# Designing a minibinder for a DUF35 domain-containing protein

The target is a bacterial DUF35 domain-containing protein.

Target sequence: MQGKITPKPTVETAPYWEACRNHELLIQQCSTCHHFQFYPRLMCTKCTNRKMQWKRATGHGTVKSFTIVHRAISKVYQMEAPYVVALIQLEEGPTMMSNIIKCNLQAVEIGMKVKVEFETWSESMTVPQFTPV

Starting binder sequence: HHHHRNYRRRVLRRRAPNGTVYEIEFLQDEDDPDVIILVSFAFESEDEEVGILGFLGEMSAEEFVSVINALMAAVDGPRFTSYEELLEWFESQ

This is the structural model for those sequences.
Amino acid sequence: MQGKITPKPTVETAPYWEACRNHELLIQQCSTCHHFQFYPRLMCTKCTNRKMQWKRATGHGTVKSFTIVHRAISKVYQMEAPYVVALIQLEEGPTMMSNIIKCNLQAVEIGMKVKVEFETWSESMTVPQFTPV
Amino acid sequence: HHHHRNYRRRVLRRRAPNGTVYEIEFLQDEDDPDVIILVSFAFESEDEEVGILGFLGEMSAEEFVSVINALMAAVDGPRFTSYEELLEWFESQ
Repeated sequence: MQGKITPKPTVETAPYWEACRNHELLIQQCSTCHHFQFYPRLMCTKCTNRKMQWKRATGHGTVKSFTIVHRAISKVYQMEAPYVVALIQLEEGPTMMSNIIKCNLQAVEIGMKVKVEFETWSESMTVPQFTPV
Repeated sequence: HHHHRNYRRRVLRRRAPNGTVYEIEFLQDEDDPDVIILVSFAFESEDEEVGILGFLGEMSAEEFVSVINALMAAVDGPRFTSYEELLEWFESQ
């Protein structure tokens, strides 16, 4: 019954998590150098300018790398093991990490096309996951 | 009945000699250090970027190292043979 532990939003990440509640994946783009970045920061990680804009990502990406987690100790997570942890390169360029869900673990491979699917973990927290296209 | 684990938040951050910055945020059970939830990974260099995690499932310390190594491989970063070696590398700065 007790669910998974949920992320704790910060001032910097709050807009990202709120968009997740609406099933939207946000990334940031620098207004100066046009660099896309995934992790919300107050400034561009490439050029250090502070003119960052929120952009809605398409939610499409490809598997850049992955590994399989075989064991969970806590009861709430045991039913989900084994599960895939992957780096997903978004089509906008930035890389994010997520689980791949609703798939045969043996079918996961580098270069596999995936799309974001949001999973509600609590009344206040929805997290992005990825599923095969 | 409610079952609650008490997690301690840990953040590891290091600037490597080549200027690349690595940051790992994770939760670790106060009573069982082999219970870890990876919260985020960040990699910042002049040429490459890496995003954050939106929370992953629970893993052992050994599996945590395996996950971190997979992330590091994708960004041509350091590899670790154990959880202790990983901690030592981040603390050596």

All structures and binding outcomes here are computational predictions, and none has been measured.

## Trial 1: Phenylalanine 55 to proline

Problem: The binder's loop residue Phe55 rests against the target's Thr6, Pro7 and Trp121. What does proline do here?

Solution: Predicted binding is stronger, and the change enters the baseline. Pro55 keeps those partners and adds the target's Ile5. Its compact ring may fit this patch while stiffening the loop.

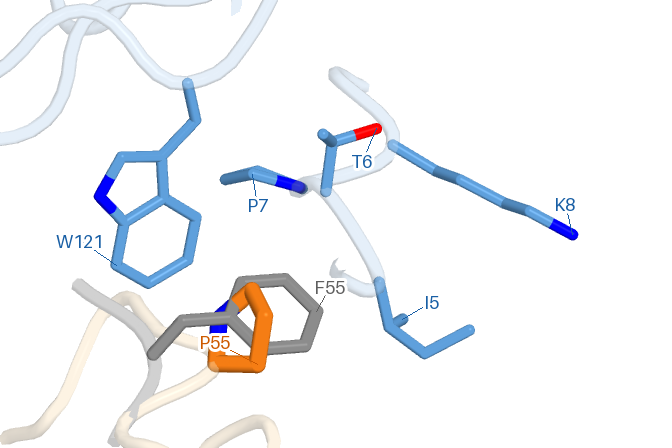
Phenylalanine 55 (gray) to proline (orange), with the target's Ile5, Thr6, Pro7 and Trp121 in blue. Each close-up shows one of several predicted models, with close polar atoms joined by dashes; the text counts only contacts that most of the models share.

## Trial 2: Alanine 70 to leucine

Problem: Ala70, in the binder's helix, only grazes the target's Ser65 and Leu87. How does leucine compare?

Solution: The modelled interface improves greatly, and the change is kept. Leu70 packs against the target's Phe66, Thr67 and Met97, probably filling space over these strands that alanine leaves empty.

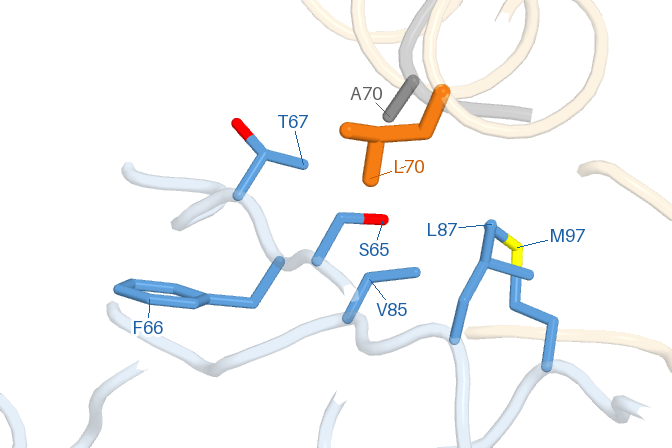
Alanine 70 to leucine, beside the target's Phe66, Thr67, Leu87 and Met97.

## Trial 3: Isoleucine 52 to serine

Problem: Ile52, on the binder's fourth strand, touches the target's Met97. What happens with a small, polar serine?

Solution: The predicted effect is neutral, so the baseline stays. Ser52 still touches Met97, suggesting that isoleucine's extra bulk contributes little.

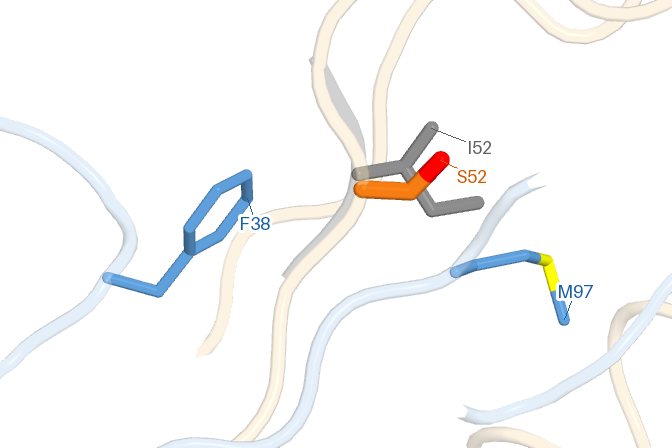
Isoleucine 52 to serine, near the target's Phe38 and Met97.

## Trial 4: Proline 55 to tryptophan

Problem: The binder's Pro55 lies against the target's Ile5, Thr6 and Pro7. How does tryptophan fare there?

Solution: It is predicted to destabilize the complex severely, and proline stays. Trp55 touches the same target residues and Trp121, and hydrogen-bonds to Ile5's backbone. However, binder contacts with the target's Gln37, Ser74 and Thr95 are lost, so the large ring may shift the binder's seating.

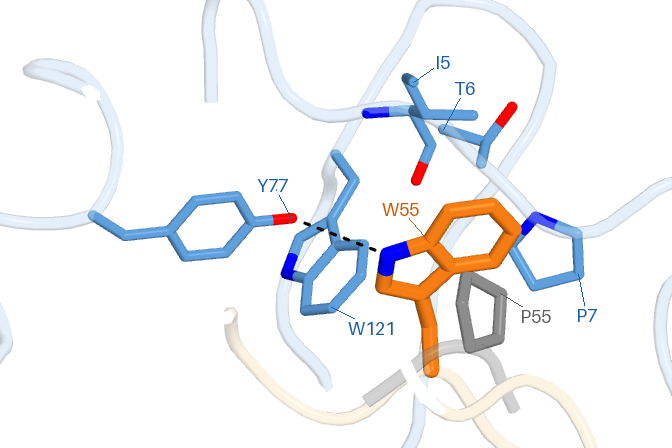
Proline 55 to tryptophan, among the target's Ile5, Thr6, Pro7 and Trp121.

## Trial 5: Isoleucine 52 to leucine

Problem: The binder's Ile52 meets the target's Met97. Does swapping in its isomer, leucine, matter?

Solution: The predicted effect is positive, and Leu52 joins the baseline. It also touches Met97, so the contacts do not explain the gain. Since serine makes little difference, shape may matter more than hydrophobicity alone.

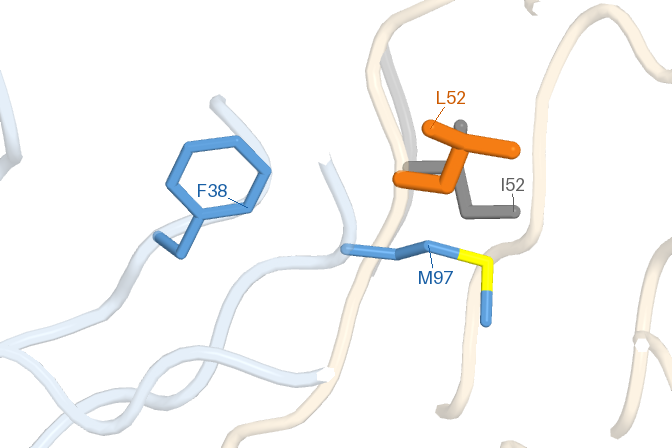
Isoleucine 52 to leucine, near the target's Phe38 and Met97.

## Trial 6: Glycine 51 to aspartate

Problem: Gly51, on the binder's fourth strand, forms backbone hydrogen bonds with the target's Thr95 and Met97. What follows from placing aspartate here?

Solution: Predicted binding is weaker, and glycine stays. Asp51 keeps the backbone bonds, touches the target's Phe38 and Tyr39, and forms a salt bridge with its Arg41. Crowding or partly burying a charge may cost more than these contacts return.

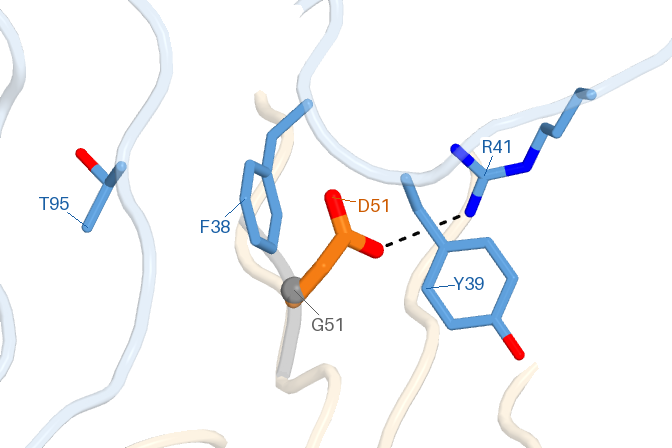
Glycine 51 to aspartate, with the target's Phe38, Tyr39, Arg41 and Thr95.

## Trial 7: Glutamate 49 to proline

Problem: On the same binder strand, Glu49 touches the target's Gln37 and Pro94 and pairs with the backbone of its Thr95. What is proline's effect?

Solution: Predicted binding is about the same, and the baseline stands. Pro49 loses the packing but keeps the backbone bond, which may be what matters here.

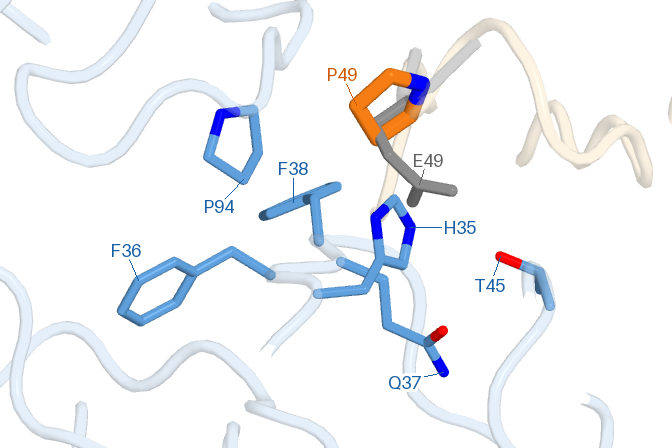
Glutamate 49 to proline, near the target's Gln37, Thr45 and Pro94.

## Trial 8: Leucine 70 to tyrosine

Problem: The binder's Leu70 sits against the target's Phe66, Thr67 and Met97. How does tyrosine compare?

Solution: The modelled interface deteriorates, so leucine remains. Tyr70 keeps these partners and adds hydrogen bonds to the target's Ser65, Phe66 and Leu87. The ring may be too long for the site, or its hydroxyl costly to remove from water.

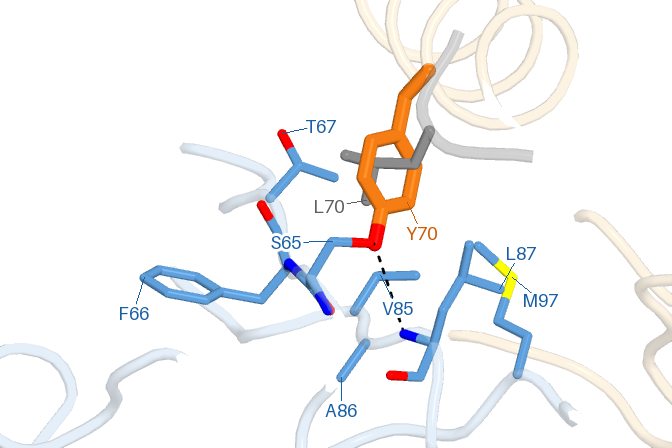
Leucine 70 to tyrosine, with the target's Ser65, Phe66, Thr67, Leu87 and Met97.

## Trial 9: Proline 55 to tyrosine

Problem: The binder's Pro55 contacts the target's Ile5, Thr6, Pro7 and Trp121. What if tyrosine replaces it?

Solution: The predicted effect is negative, and the change is dropped. Tyr55 makes no lasting target contact, suggesting that it cannot settle where proline sits.

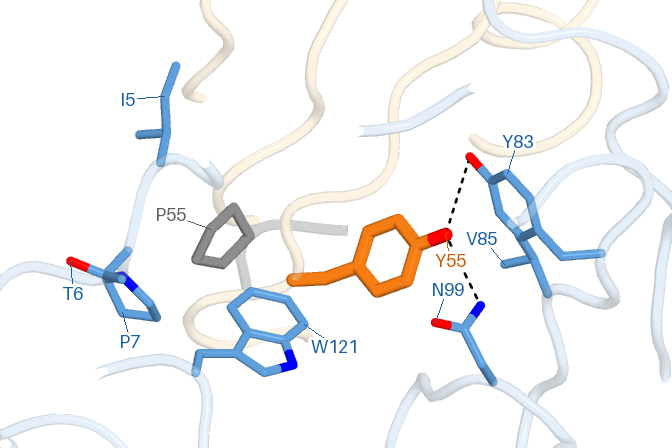
Proline 55 to tyrosine, with the target's Ile5, Pro7, Tyr83 and Trp121.

## Trial 10: Arginine 5 to glutamine

Problem: The binder's loop residue Arg5 hydrogen-bonds to the target's Ser74 and, through its backbone, to the target's Gln2. What does glutamine do?

Solution: The modelled interface is about as good as before, and arginine stays. Gln5 loses these bonds and merely brushes Ser74, so they probably add little.

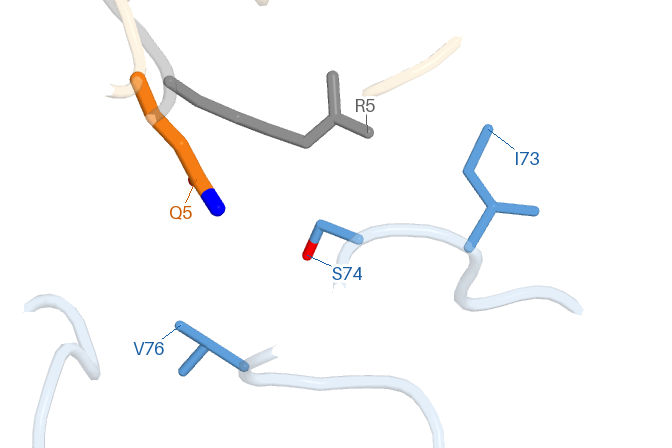
Arginine 5 to glutamine, near the target's Ile73, Ser74 and Val76.

## Trial 11: Arginine 9 to glutamine

Problem: Arg9, on the binder's first strand, has no consistent target partner. Does glutamine alter anything?

Solution: Predicted binding is essentially unchanged, and the baseline holds. Gln9 finds no partner either, as expected for a position outside the interface.

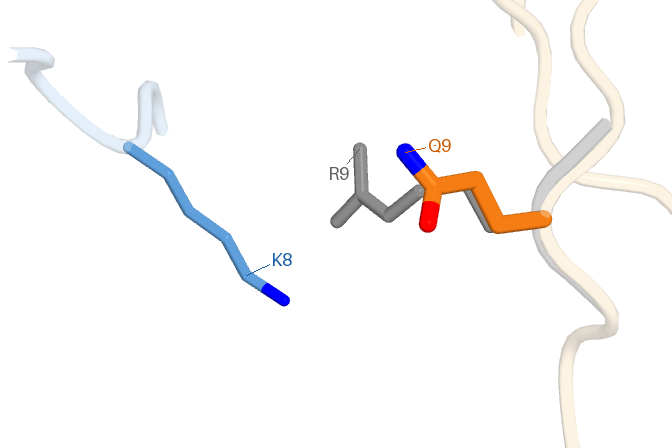
Arginine 9 to glutamine, with the target's Lys8.

## Trial 12: Phenylalanine 41 to tryptophan

Problem: Phe41, on the binder's third strand, just skims the target's Tyr39. What comes of a larger ring?

Solution: The predicted effect is neutral, and phenylalanine stays. Trp41 makes similarly faint contact with Tyr39, so its added surface apparently goes unused.

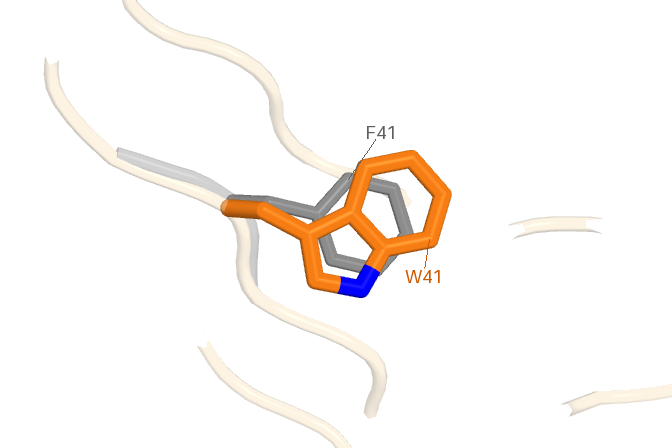
Phenylalanine 41 to tryptophan, with no target residue close enough to draw.

## Trial 13: Glycine 51 to isoleucine

Problem: The binder's Gly51 pairs with the target's backbone at Thr95 and Met97. How does a hydrophobic isoleucine fare?

Solution: Predicted binding is much weaker, and glycine is retained. Ile51 keeps the bond to Met97 but loses that to Thr95. Together with the aspartate result, this suggests little room for a side chain where the strands meet.

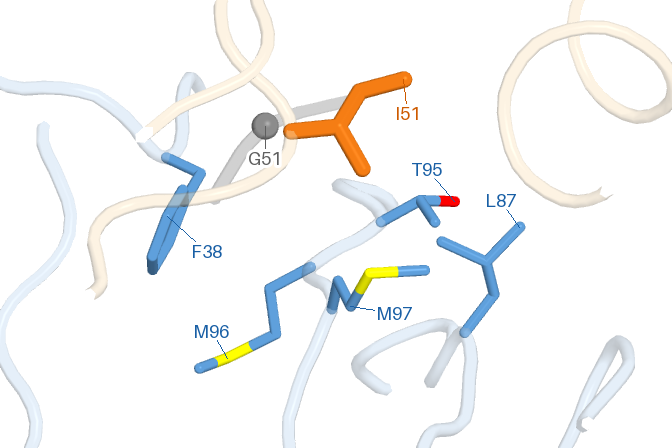
Glycine 51 to isoleucine, among the target's Phe38, Thr95, Met96 and Met97.

## Trial 14: Proline 55 to isoleucine

Problem: The binder's Pro55 nestles against the target's Ile5, Thr6, Pro7 and Trp121. What happens with isoleucine?

Solution: The change is predicted to destabilize the complex and is set aside. Ile55 touches the same residues, hinting that proline's advantage lies in its shape or backbone restraint.

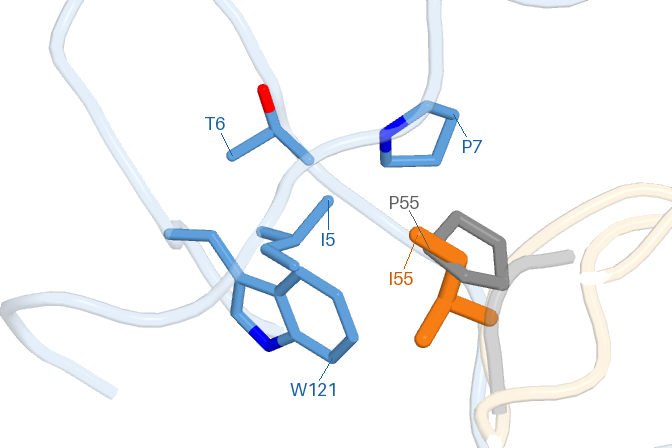
Proline 55 to isoleucine, beside the target's Ile5, Thr6, Pro7 and Trp121.

## Trial 15: Glutamate 63 to tryptophan

Problem: Glu63, in the binder's helix, touches the target's Val69 and hydrogen-bonds to the backbone of its His70 and Arg71. How does tryptophan compare?

Solution: The modelled interface deteriorates, so glutamate stays. Trp63 lies against the target's Ile68, Val69 and His70 but loses the hydrogen bonds. A carboxylate suits exposed backbone NH groups, and packing probably cannot replace it.

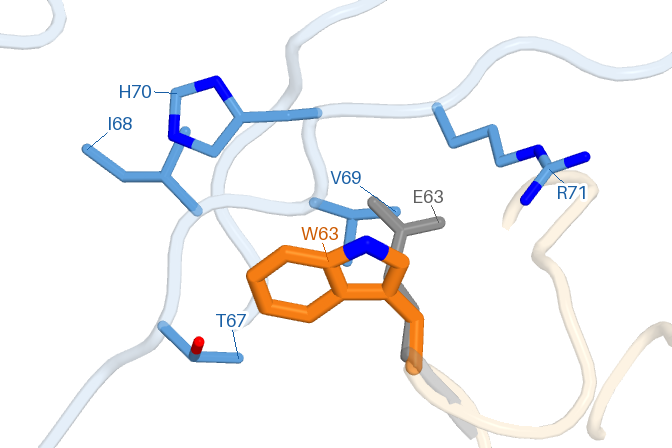
Glutamate 63 to tryptophan, with the target's Ile68, Val69, His70 and Arg71.

## Trial 16: Leucine 27 to methionine

Problem: Leu27, on the binder's second strand, leans on the target's Ile5. What does methionine do there?

Solution: Predicted binding hardly moves, and leucine remains. Met27 scarcely reaches Ile5, while the binder's Val35 gains contact with the target's Ile73. These shifts may offset each other.

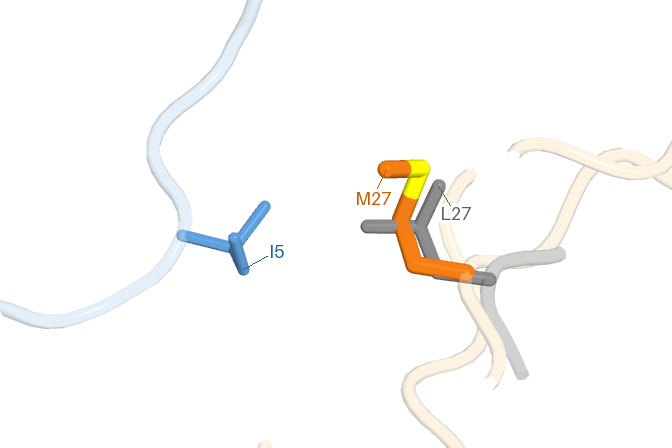
Leucine 27 to methionine, near the target's Ile5.

## Trial 17: Leucine 71 to alanine

Problem: Leu71, in the binder's helix, presses on the target's Met97. What follows from shortening it to alanine?

Solution: The change is predicted to stabilize the complex and enters the baseline. Ala71 only brushes the target's Leu87 and Met97, but the binder's Phe41 now reaches Met97, and its Glu23 forms a salt bridge with the target's Arg41. Removing bulk may let neighbouring residues settle closer.

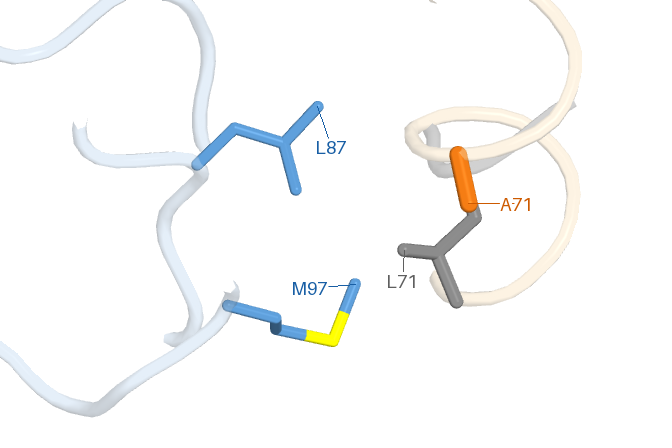
Leucine 71 to alanine, beside the target's Leu87 and Met97.

## Trial 18: Glutamate 44 to valine

Problem: Glu44, on the binder's third strand, forms a salt bridge with the target's Arg41. How does an uncharged valine fare?

Solution: The predicted effect is neutral, and glutamate stays. Val44 trades the salt bridge for contact with the target's Thr45. That contact may compensate, or the binder's Glu23 may be partner enough for Arg41.

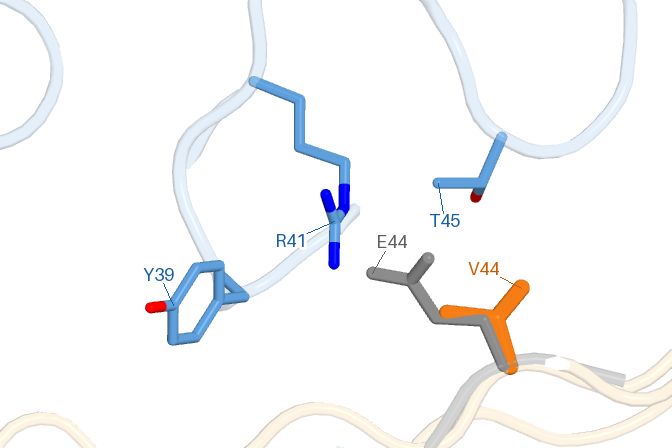
Glutamate 44 to valine, near the target's Tyr39, Arg41 and Thr45.

## What the predictions favor

The best design combines phenylalanine 55 to proline, alanine 70 to leucine, isoleucine 52 to leucine and leucine 71 to alanine. Its interface is modelled with confidence, and its predicted binding is much stronger than the starting design's.

Final binder sequence: HHHHRNYRRRVLRRRAPNGTVYEIEFLQDEDDPDVIILVSFAFESEDEEVGLLGPLGEMSAEEFVSVINLAMAAVDGPRFTSYEELLEWFESQ

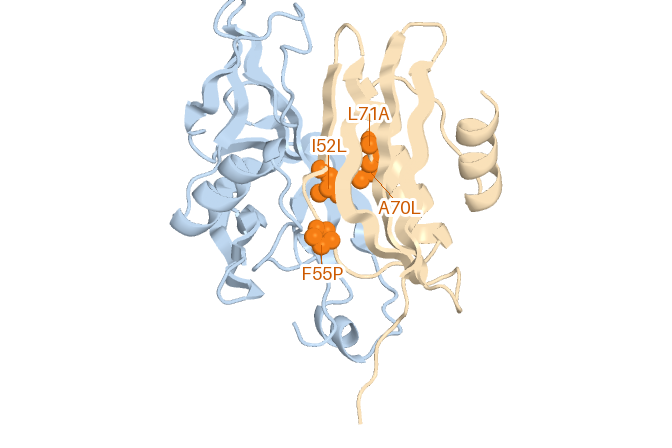
The whole final complex, with the target pale blue, the binder pale orange and side chains that differ from the start as orange spheres.

The predictions favor a binder strand paired with the target's backbone at Thr95 and Met97, with glycine at binder position 51 and leucine at 52. Alongside, the binder's Val50 covers the target's Leu87 and Thr95, and its Leu53 meets the target's aromatic Tyr16, Trp17, Phe38 and Tyr39, though neither position is varied here. In the following loop, proline is preferred at 55, against the target's Ile5, Thr6, Pro7 and Trp121.

On the binder's helix, the predictions favor a medium-sized hydrophobic leucine at 70, the largest single gain, beside a small alanine at 71. Glutamate at 63 supplies a hydrogen-bond acceptor for the target's backbone at His70 and Arg71.

Binder positions 5, 9, 27, 41, 44 and 49 tolerate the changes tried. The predictions argue against aspartate or isoleucine at 51, aromatic residues or isoleucine at 55, tryptophan at 63 and tyrosine at 70, even where these add contacts.